The target is a DUF2963 domain-containing protein from the Strawberry lethal yellows phytoplasma, possibly a single domain of it. The binding site lies mainly on β-strands rich in aromatic side chains, with loops at its edges. The binder is a nanobody (VHH), and both chains are numbered sequentially rather than by an antibody scheme. All structures and binding outcomes here are computed, and none comes from an assay.

Target sequence: MNYQKTFYYDDGKTIYAIEEYDLKTGKRIKETYYDDDGKTKRFFIEYYSDGKLNKSTWFREDGKKIDSITEYDPQTSKITKKTWFHKDGKTINCITEYDLEKEAPIKETYYNSDGTIKEEKNFFINI

Starting nanobody sequence: QVQLVESGGGLVQAGGSLRLSCAASGSTFRFYSIGWYRQAPGKQRDFLAVIRILGSTEYADSVKGRFTISRDNAKNTAYLQMNSLKVEDTAVYYCAAGTGGIGAFEYWGQGTQVTVSS

The predicted pose of the binder on its target:
């Protein structure tokens, strides 16, 4: 059972965001953000039941095809992985993996539309 | 995706003020939390302040009362007003953007140098 808070653009009428909360814990579980038409989704954020970041999903301009998904470490909330999709919103274009201690990319893997690896980039980490 | 460029750094005497700007490219600025960090030579990068997507703010204890974060979504810009500057505030200052908040920033600027002289 959840309850919601609605936030508006400056006109006070156009929906900007909807935050969803777990009724039992009072913790935020989802946030959905909209374009200035109040209808087209830009992204949403999902949280674990303890209130820590789980992942965020960004949409392309049509509000339907997925552009990217960012995943977070359940203990630290630091970014672990970002998946970028091709224009079809289904086929993976690129995966960026992050080092938790450095909070920086350590590897990017690029894919062809058939799912085969096109290229891998390893990032230089200075200590 | 967003690219961030900091500006407004420079040399200032202790007790003075500076206002840093974080200008964002792209049309999605309003959909990011914006943070400010700093890194002094030989030290870890320190969190300073965050302004979340819906406008709430949080500050590190070391700068609370002296620094103020703000944003102007129409200009795709966030600001860090720094008052009562101390020599210890000398560092490279970075803005960061992400959908989450503290610890979850995805995009980083190149940094701007702030030097506080006594």
């Amino acid at each position: 059972m959840n309850y919601q808070k609605t936030f508006y653009y400056d006109d006070g009428k156009t929906i900007y965001a909807i935050e969803e909360y777990d009724l039992k814990t009072g913790k935020r579980i989802k946030e959905t953000y909209y374009d200035d038409d109040g209808k087209t989704k830009r992204f949403f954020i999902e949280y674990y039941s303890d209130g820590k970041l789980n992942k965020s999903t960004w949409f392309r301009e049509d509000g339907k095809k997925i552009d990217s998904i960012t995943e977070y470490d359940p203990q630290t909330s630091k970014i672990t992985k970002k998946t970028w999709f091709h224009k079809d919103g289904k086929t993976i274009n690129c995966i960026t993996e992050y080092d938790l201690e450095k909070e920086a990319p350590i590897k990017e893997t690029y894919y062809n539309s058939d799912g085969t690896i096109k290229e891998e980039k390893n990032f230089f980490i200075n200590i | 995706q967003v690219q961030l460029v900091e500006s407004g750094g420079g040399l200032v005497q202790a007790g003075g003020s500076l206002r840093l700007s974080c200008a964002a490219s792209g049309s999605t600025f309003r959909f990011y939390s914006i943070g400010w960090y700093r890194q002094a030579p030989g030290k870890q990068r320190d969190f300073l302040a965050v302004i979340r997507i819906l406008g709430s703010t949080e500050y590190a204890d070391s700068v609370k009362g002296r620094f103020t974060i703000s944003r102007d979504n129409a200009k795709n810009t966030a600001y860090l007003q720094m008052n009562s500057l101390k020599v210890e505030d000398t560092a490279v200052y970075y803005c960061a953007a992400g959908t989450g908040g503290i610890g979850a920033f995805e995009y980083w600027g190149q940094g701007t140098q702030v030097t506080v002289s006594s």

Initially, the nanobody's CDR1 and CDR2 lie against target residues including Y16, Y33, F43 and W58, while CDR3 extends toward target Y72, I79 and K82. Each candidate is compared with the parent, the best design up to that point.

## Candidate 1

Once F31L, L54I and F105Y are made, the predicted interaction is severely undermined. In CDR1, leucine retains target R42, F43 and W58 but loses the phenyl ring's contacts with target Y16, Y33 and Y34. In CDR2, I54 loses target Y16 and E19, while CDR3 position 105 stays peripheral. A new salt bridge from binder R52 to target E31 apparently cannot offset the thinner packing.

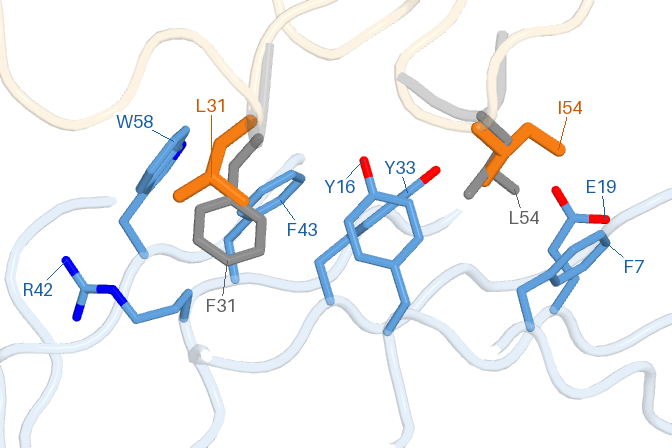
F31L and L54I near target Y16, Y33 and F43, with old side chains gray, new ones orange and target residues blue. The close-ups each come from a single predicted structure, whose polar contacts are dashed; the text counts only contacts that most of the models share.

## Candidate 2

The variant with G103L, A104Y and E106F shows a large loss in predicted affinity. It cannot be placed reliably, so its contacts are unknown. These CDR3 mutations add bulk where the parent's small A104 meets target Y72, and they remove the carboxylate that pairs with target K82.

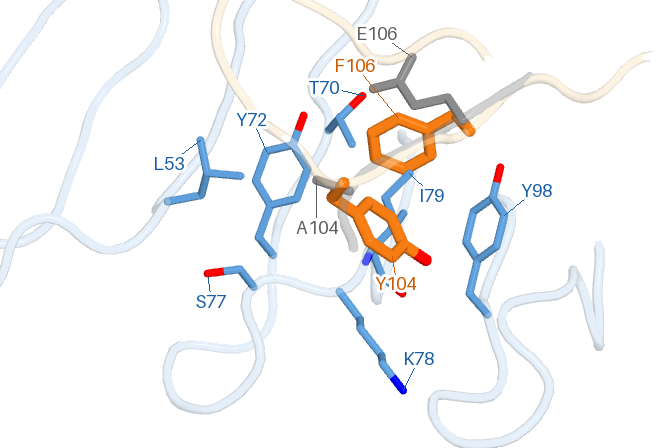
E106F and A104Y overlaid on the parent's pose, near target T70, Y72 and I79.

## Candidate 3

Together, L54I and A104P are predicted to be highly detrimental to binding, and no dependable pose emerges. Isoleucine branches closer to the backbone than leucine and may fit less well against target F7, Y16, E19 and Y33. Proline could distort CDR3 beside target Y72.

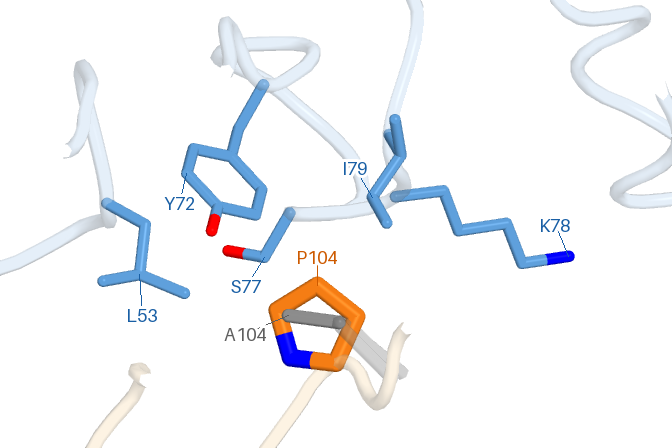
A104P near target L53, Y72 and S77.

## Candidate 4

The computed binding call for Y32I, L54I and T99W is a large loss, with the pose unresolved. The parent's CDR3 residue T99 sits among target F43, I45 and W58 and hydrogen-bonds to target S56 and Y72, a space probably too tight for tryptophan. Y32I also removes a CDR1 ring from target W58.

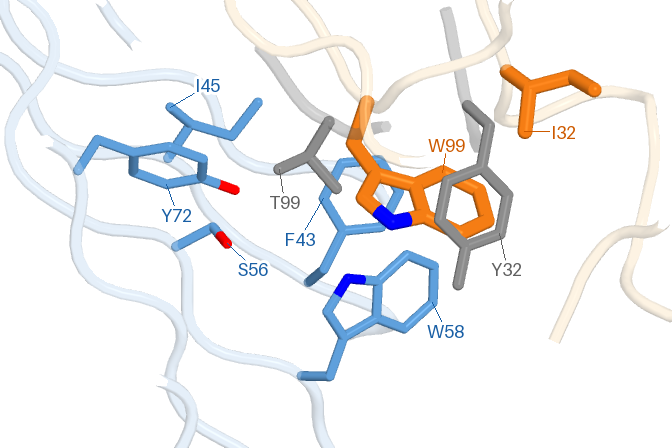
T99W and Y32I near target F43, I45 and W58.

## Candidate 5

With F31V and Y32F in place, the modelled interaction is greatly weakened and its geometry uncertain. Y32F retains a ring for target W58, whereas valine is probably too short to span the aromatic patch that F31 covers. F31V is the likelier cause, but it is not tested alone.

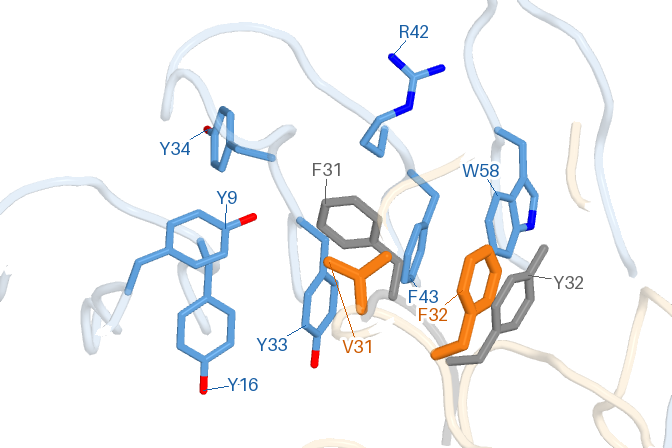
F31V and Y32F near target Y16, Y33, F43 and W58.

## Candidate 6

Combining F31L and G100A gives a large loss in computed affinity. Of its target partners, position 31 keeps only R42 and F43, and binder T28 slips off target W58. New contacts between CDR3's A100 and target L53, and between binder R30 and target D35, seem a poor exchange for the ring's broad coverage.

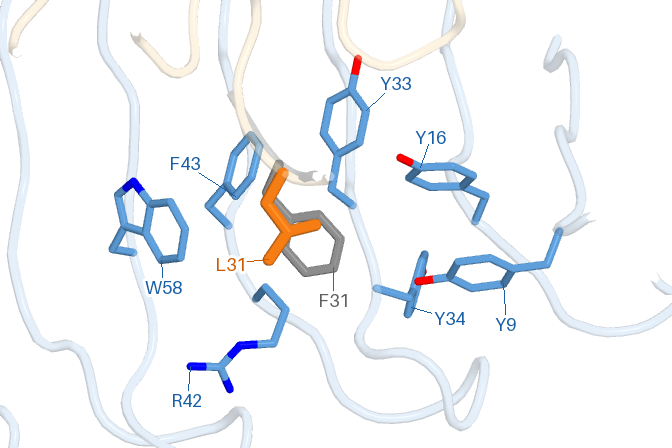
F31L near target Y33, R42, F43 and W58.

## Candidate 7

The set F31Y, L54I and E106D is expected to be very harmful to binding, and yields no trustworthy pose. Tyrosine preserves the ring at 31 but adds a hydroxyl that may be hard to bury. The accompanying mutations reshape the contact with target Y33 and shorten the reach toward target K82, so the cause is ambiguous.

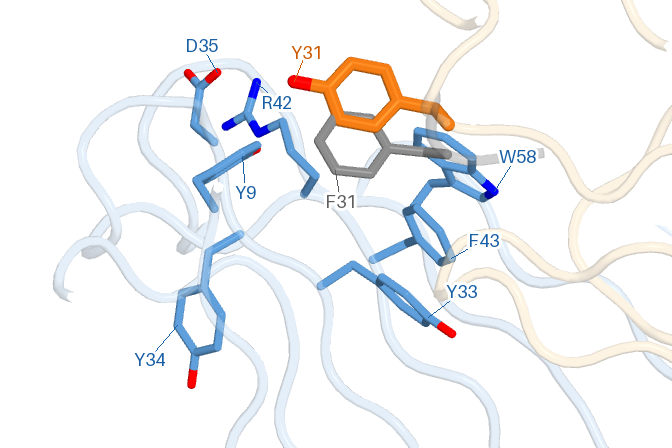
F31Y near target Y33, Y34, R42 and F43.

## Candidate 8

For R30N, G103H and E106D, the prediction is a large loss. In CDR1, N30 keeps the backbone hydrogen bond to target Y16 but lacks arginine's long contact surface against target Y9 and Y16. The shorter D106 loses both the salt bridge to target K82 and the hydrogen bond to target T70. H103 gains a contact with target K78, apparently too little to compensate.

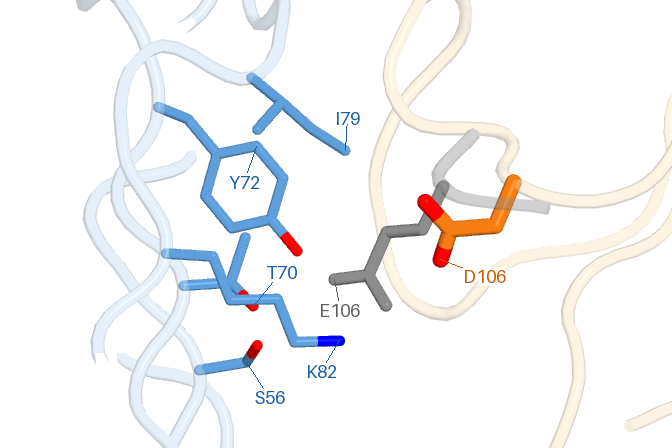
E106D near target T70, I79 and K82.

## Candidate 9

Once F31V, L54R and G103R are introduced, the predicted interaction deteriorates sharply, leaving no reliable pose. Valine again removes the ring at 31. Arginine at 54 could in principle pair with target E19, but it puts charge into a largely aromatic patch, and R103 adds positive charge near target K78.

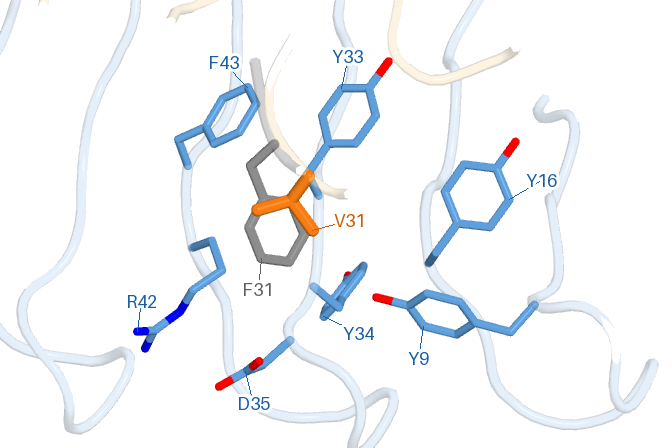
F31V near target Y16, Y33 and F43.

## Candidate 10

The R30F, E106M variant shows a large drop in predicted affinity and cannot be positioned with confidence. Both mutations replace a charged residue with a hydrophobic one. Methionine cannot reproduce E106's polar bonds to target T70 and K82, and a rigid ring may not follow R30's path along target Y9 and Y16.

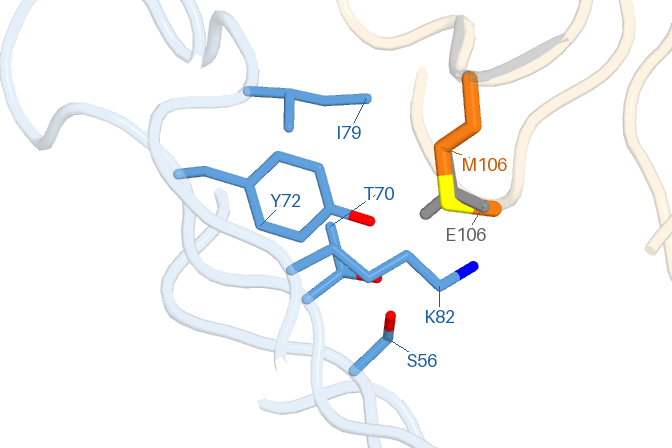
E106M overlaid on the parent's pose, near target T70, I79 and K82.

## Candidate 11

T28M, T99V and A104G together are predicted to benefit binding. In CDR1, the longer M28 keeps target W58 and also reaches target R42. V99 gives up threonine's hydrogen bonds but retains target F43, I45 and W58, nonpolar neighbours that plausibly suit a methyl better than a hydroxyl. G104 no longer rests on target Y72 and may let CDR3 settle differently.

The gain comes even though binder F31 loses target W58 and binder E106 loses its hydrogen bond to target T70. No single mutation can be credited, and all three pass into the new parent.

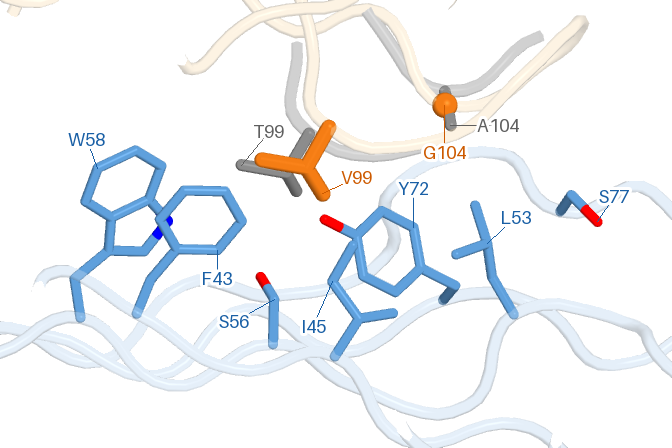
T99V and A104G near target F43, I45, W58 and Y72.

## Candidate 12

The computed call for R30N, F31Q and V99A is a large loss, with no credible pose. The mutations shorten the side chain lying on target Y9 and Y16, put a polar amide in the aromatic patch, and probably leave a gap beside target I45.

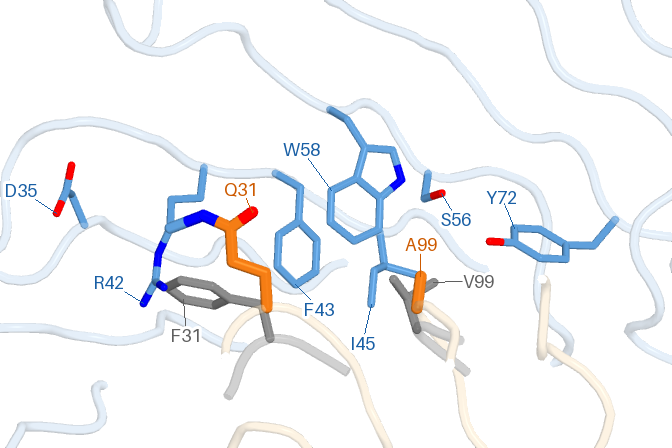
F31Q and V99A near target F43, I45 and W58.

## Candidate 13

After Y32R, I102F and G103E, the modelled interaction is strongly undermined. R32 still touches target W58 but brings positive charge close to target K82. In CDR3, F102 finds no stable partner and E103 rests on target S77. Binder R30 stops packing against target Y9 and Y16, and binder V99 leaves target F43, suggesting a wider disturbance.

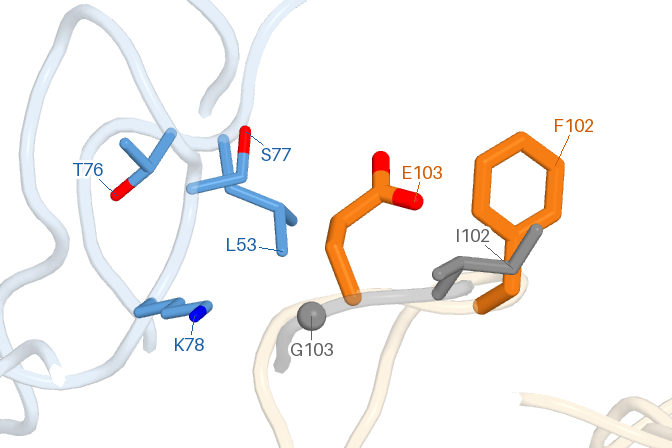
G103E and I102F near target T76, S77 and K78.

## Candidate 14

The variant carrying R30S, Y32I and V99A has much lower predicted affinity and no well-defined pose. Each side chain becomes smaller, which probably strips packing from target Y9 and Y16 and from the surface around target W58.

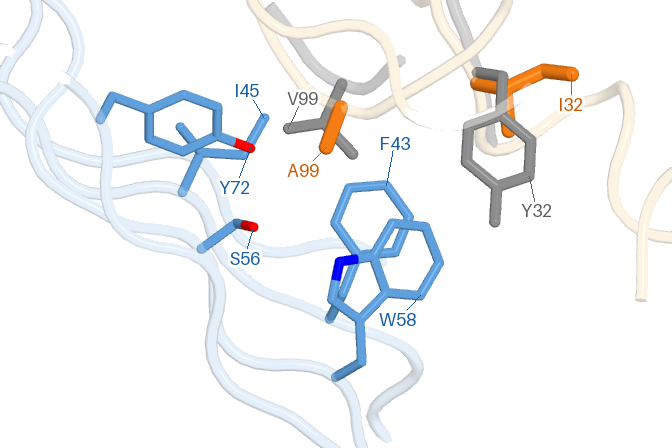
V99A and Y32I near target F43, I45 and W58.

## Candidate 15

Relative to the parent, Y32R with V99L is predicted to be detrimental. R32 still meets target W58, and L99 still meets target F43, I45 and W58, so the contacts do not explain the loss. A poorer fit of leucine, or arginine in place of an aromatic ring, may be responsible.

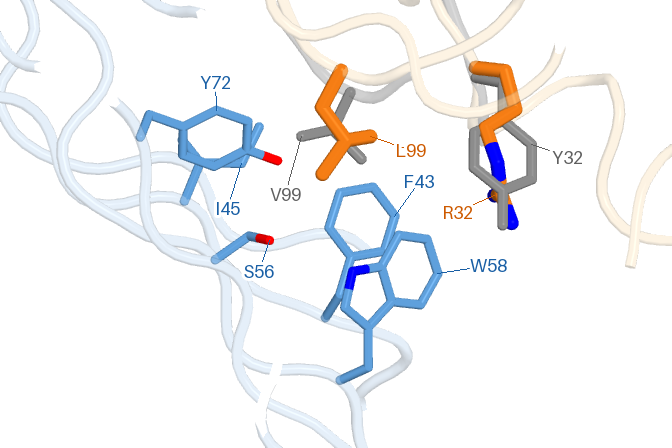
V99L and Y32R near target F43, I45 and W58.

## Candidate 16

The predicted call for M28T, V99N and E106D is a loss. T28 makes no lasting contact where methionine reached target R42 and W58. N99 hydrogen-bonds to target S56 but places an amide among nonpolar side chains. D106 retains the salt bridge to target K82 this time, though it no longer packs against that lysine.

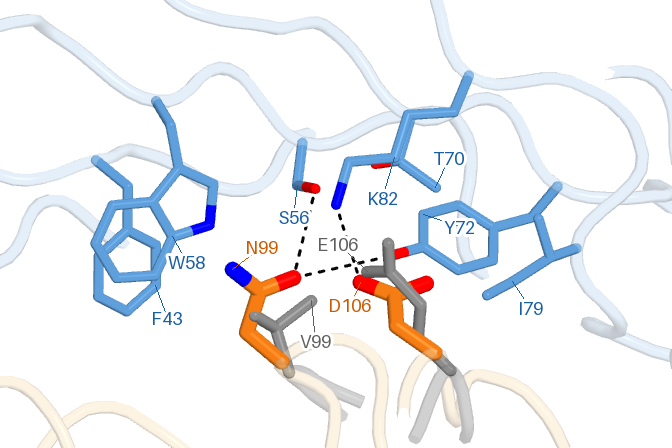
V99N and E106D near target S56, W58 and K82.

## Candidate 17

Once I102P and Y107W are made, the predicted interaction is strengthened. Neither CDR3 residue explains this directly, since P102 has no persistent target contact and W107, like tyrosine, only grazes target K82. However, binder V99 now reaches target Y72, framework W108 meets target E103, and binder G104 forms a backbone hydrogen bond with target S77. The pair may act by reshaping or stiffening the loop, and both are carried forward.

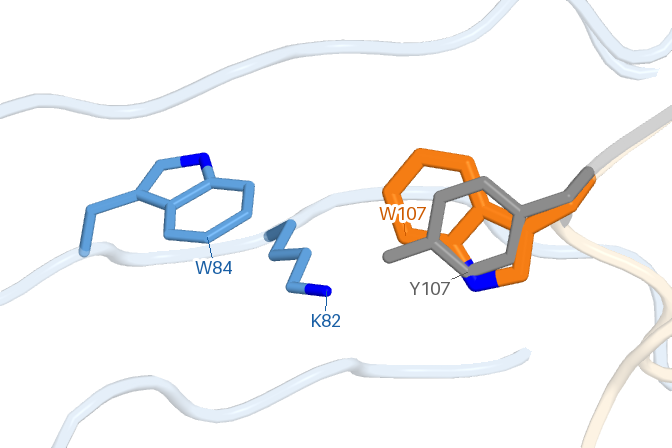
Y107W near target K82 and W84.

## Candidate 18

The V99T, G104A variant, which restores two starting residues, loses predicted affinity. T99 keeps only target I45, losing target F43, W58 and Y72. A104 returns to target Y72, the backbone bond to target S77 gives way to one between binder G103 and target I79, and binder W108 leaves target E103. This supports V99 and G104 as a pair without separating their effects.

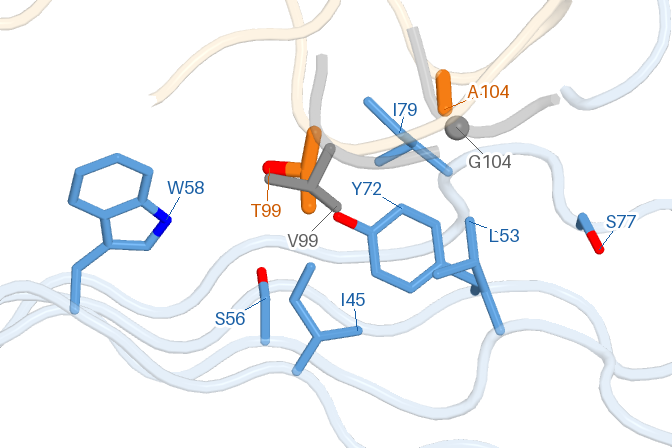
V99T and G104A near target I45, W58, Y72 and S77.

## Overall best design

Candidate 17 ranks highest, with a confidently modelled interface and better predicted binding than the starting nanobody. It carries T28M, T99V, I102P, A104G and Y107W.

Final nanobody sequence: QVQLVESGGGLVQAGGSLRLSCAASGSMFRFYSIGWYRQAPGKQRDFLAVIRILGSTEYADSVKGRFTISRDNAKNTAYLQMNSLKVEDTAVYYCAAGVGGPGGFEWWGQGTQVTVSS

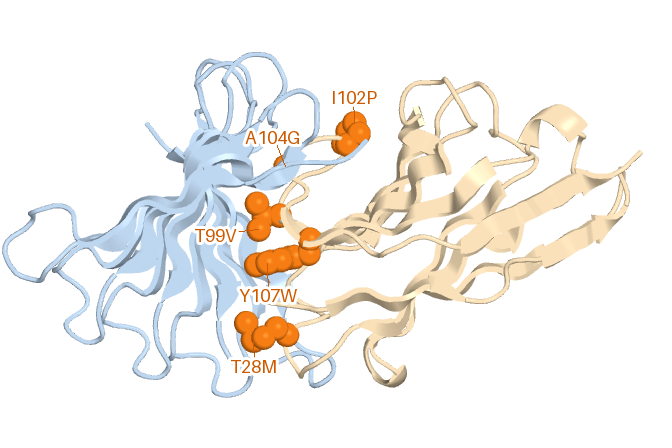
The final complex, with the target pale blue, the binder pale orange and side chains that differ from the start as orange spheres.

The predictions favor broad, closely fitted packing on the target's aromatic strands. Binder F31 covers target Y16, Y33, Y34, R42 and F43, flanked by I53 and L54 from CDR2. Long side chains at binder positions 28 and 30 extend this surface, and the ring of binder Y32 lies on target W58. In CDR3, they favor a compact, nonpolar valine at 99, glycine at 104, and a glutamate at 106 to pair with target K82. P102 and W107 appear to help indirectly.

Because every candidate combines mutations, these preferences are inferences. The predictions argue against replacing F31 or L54, shortening R30, losing the ring at 32, making position 99 larger, smaller or polar, enlarging 103 or 104, and shortening or neutralizing E106.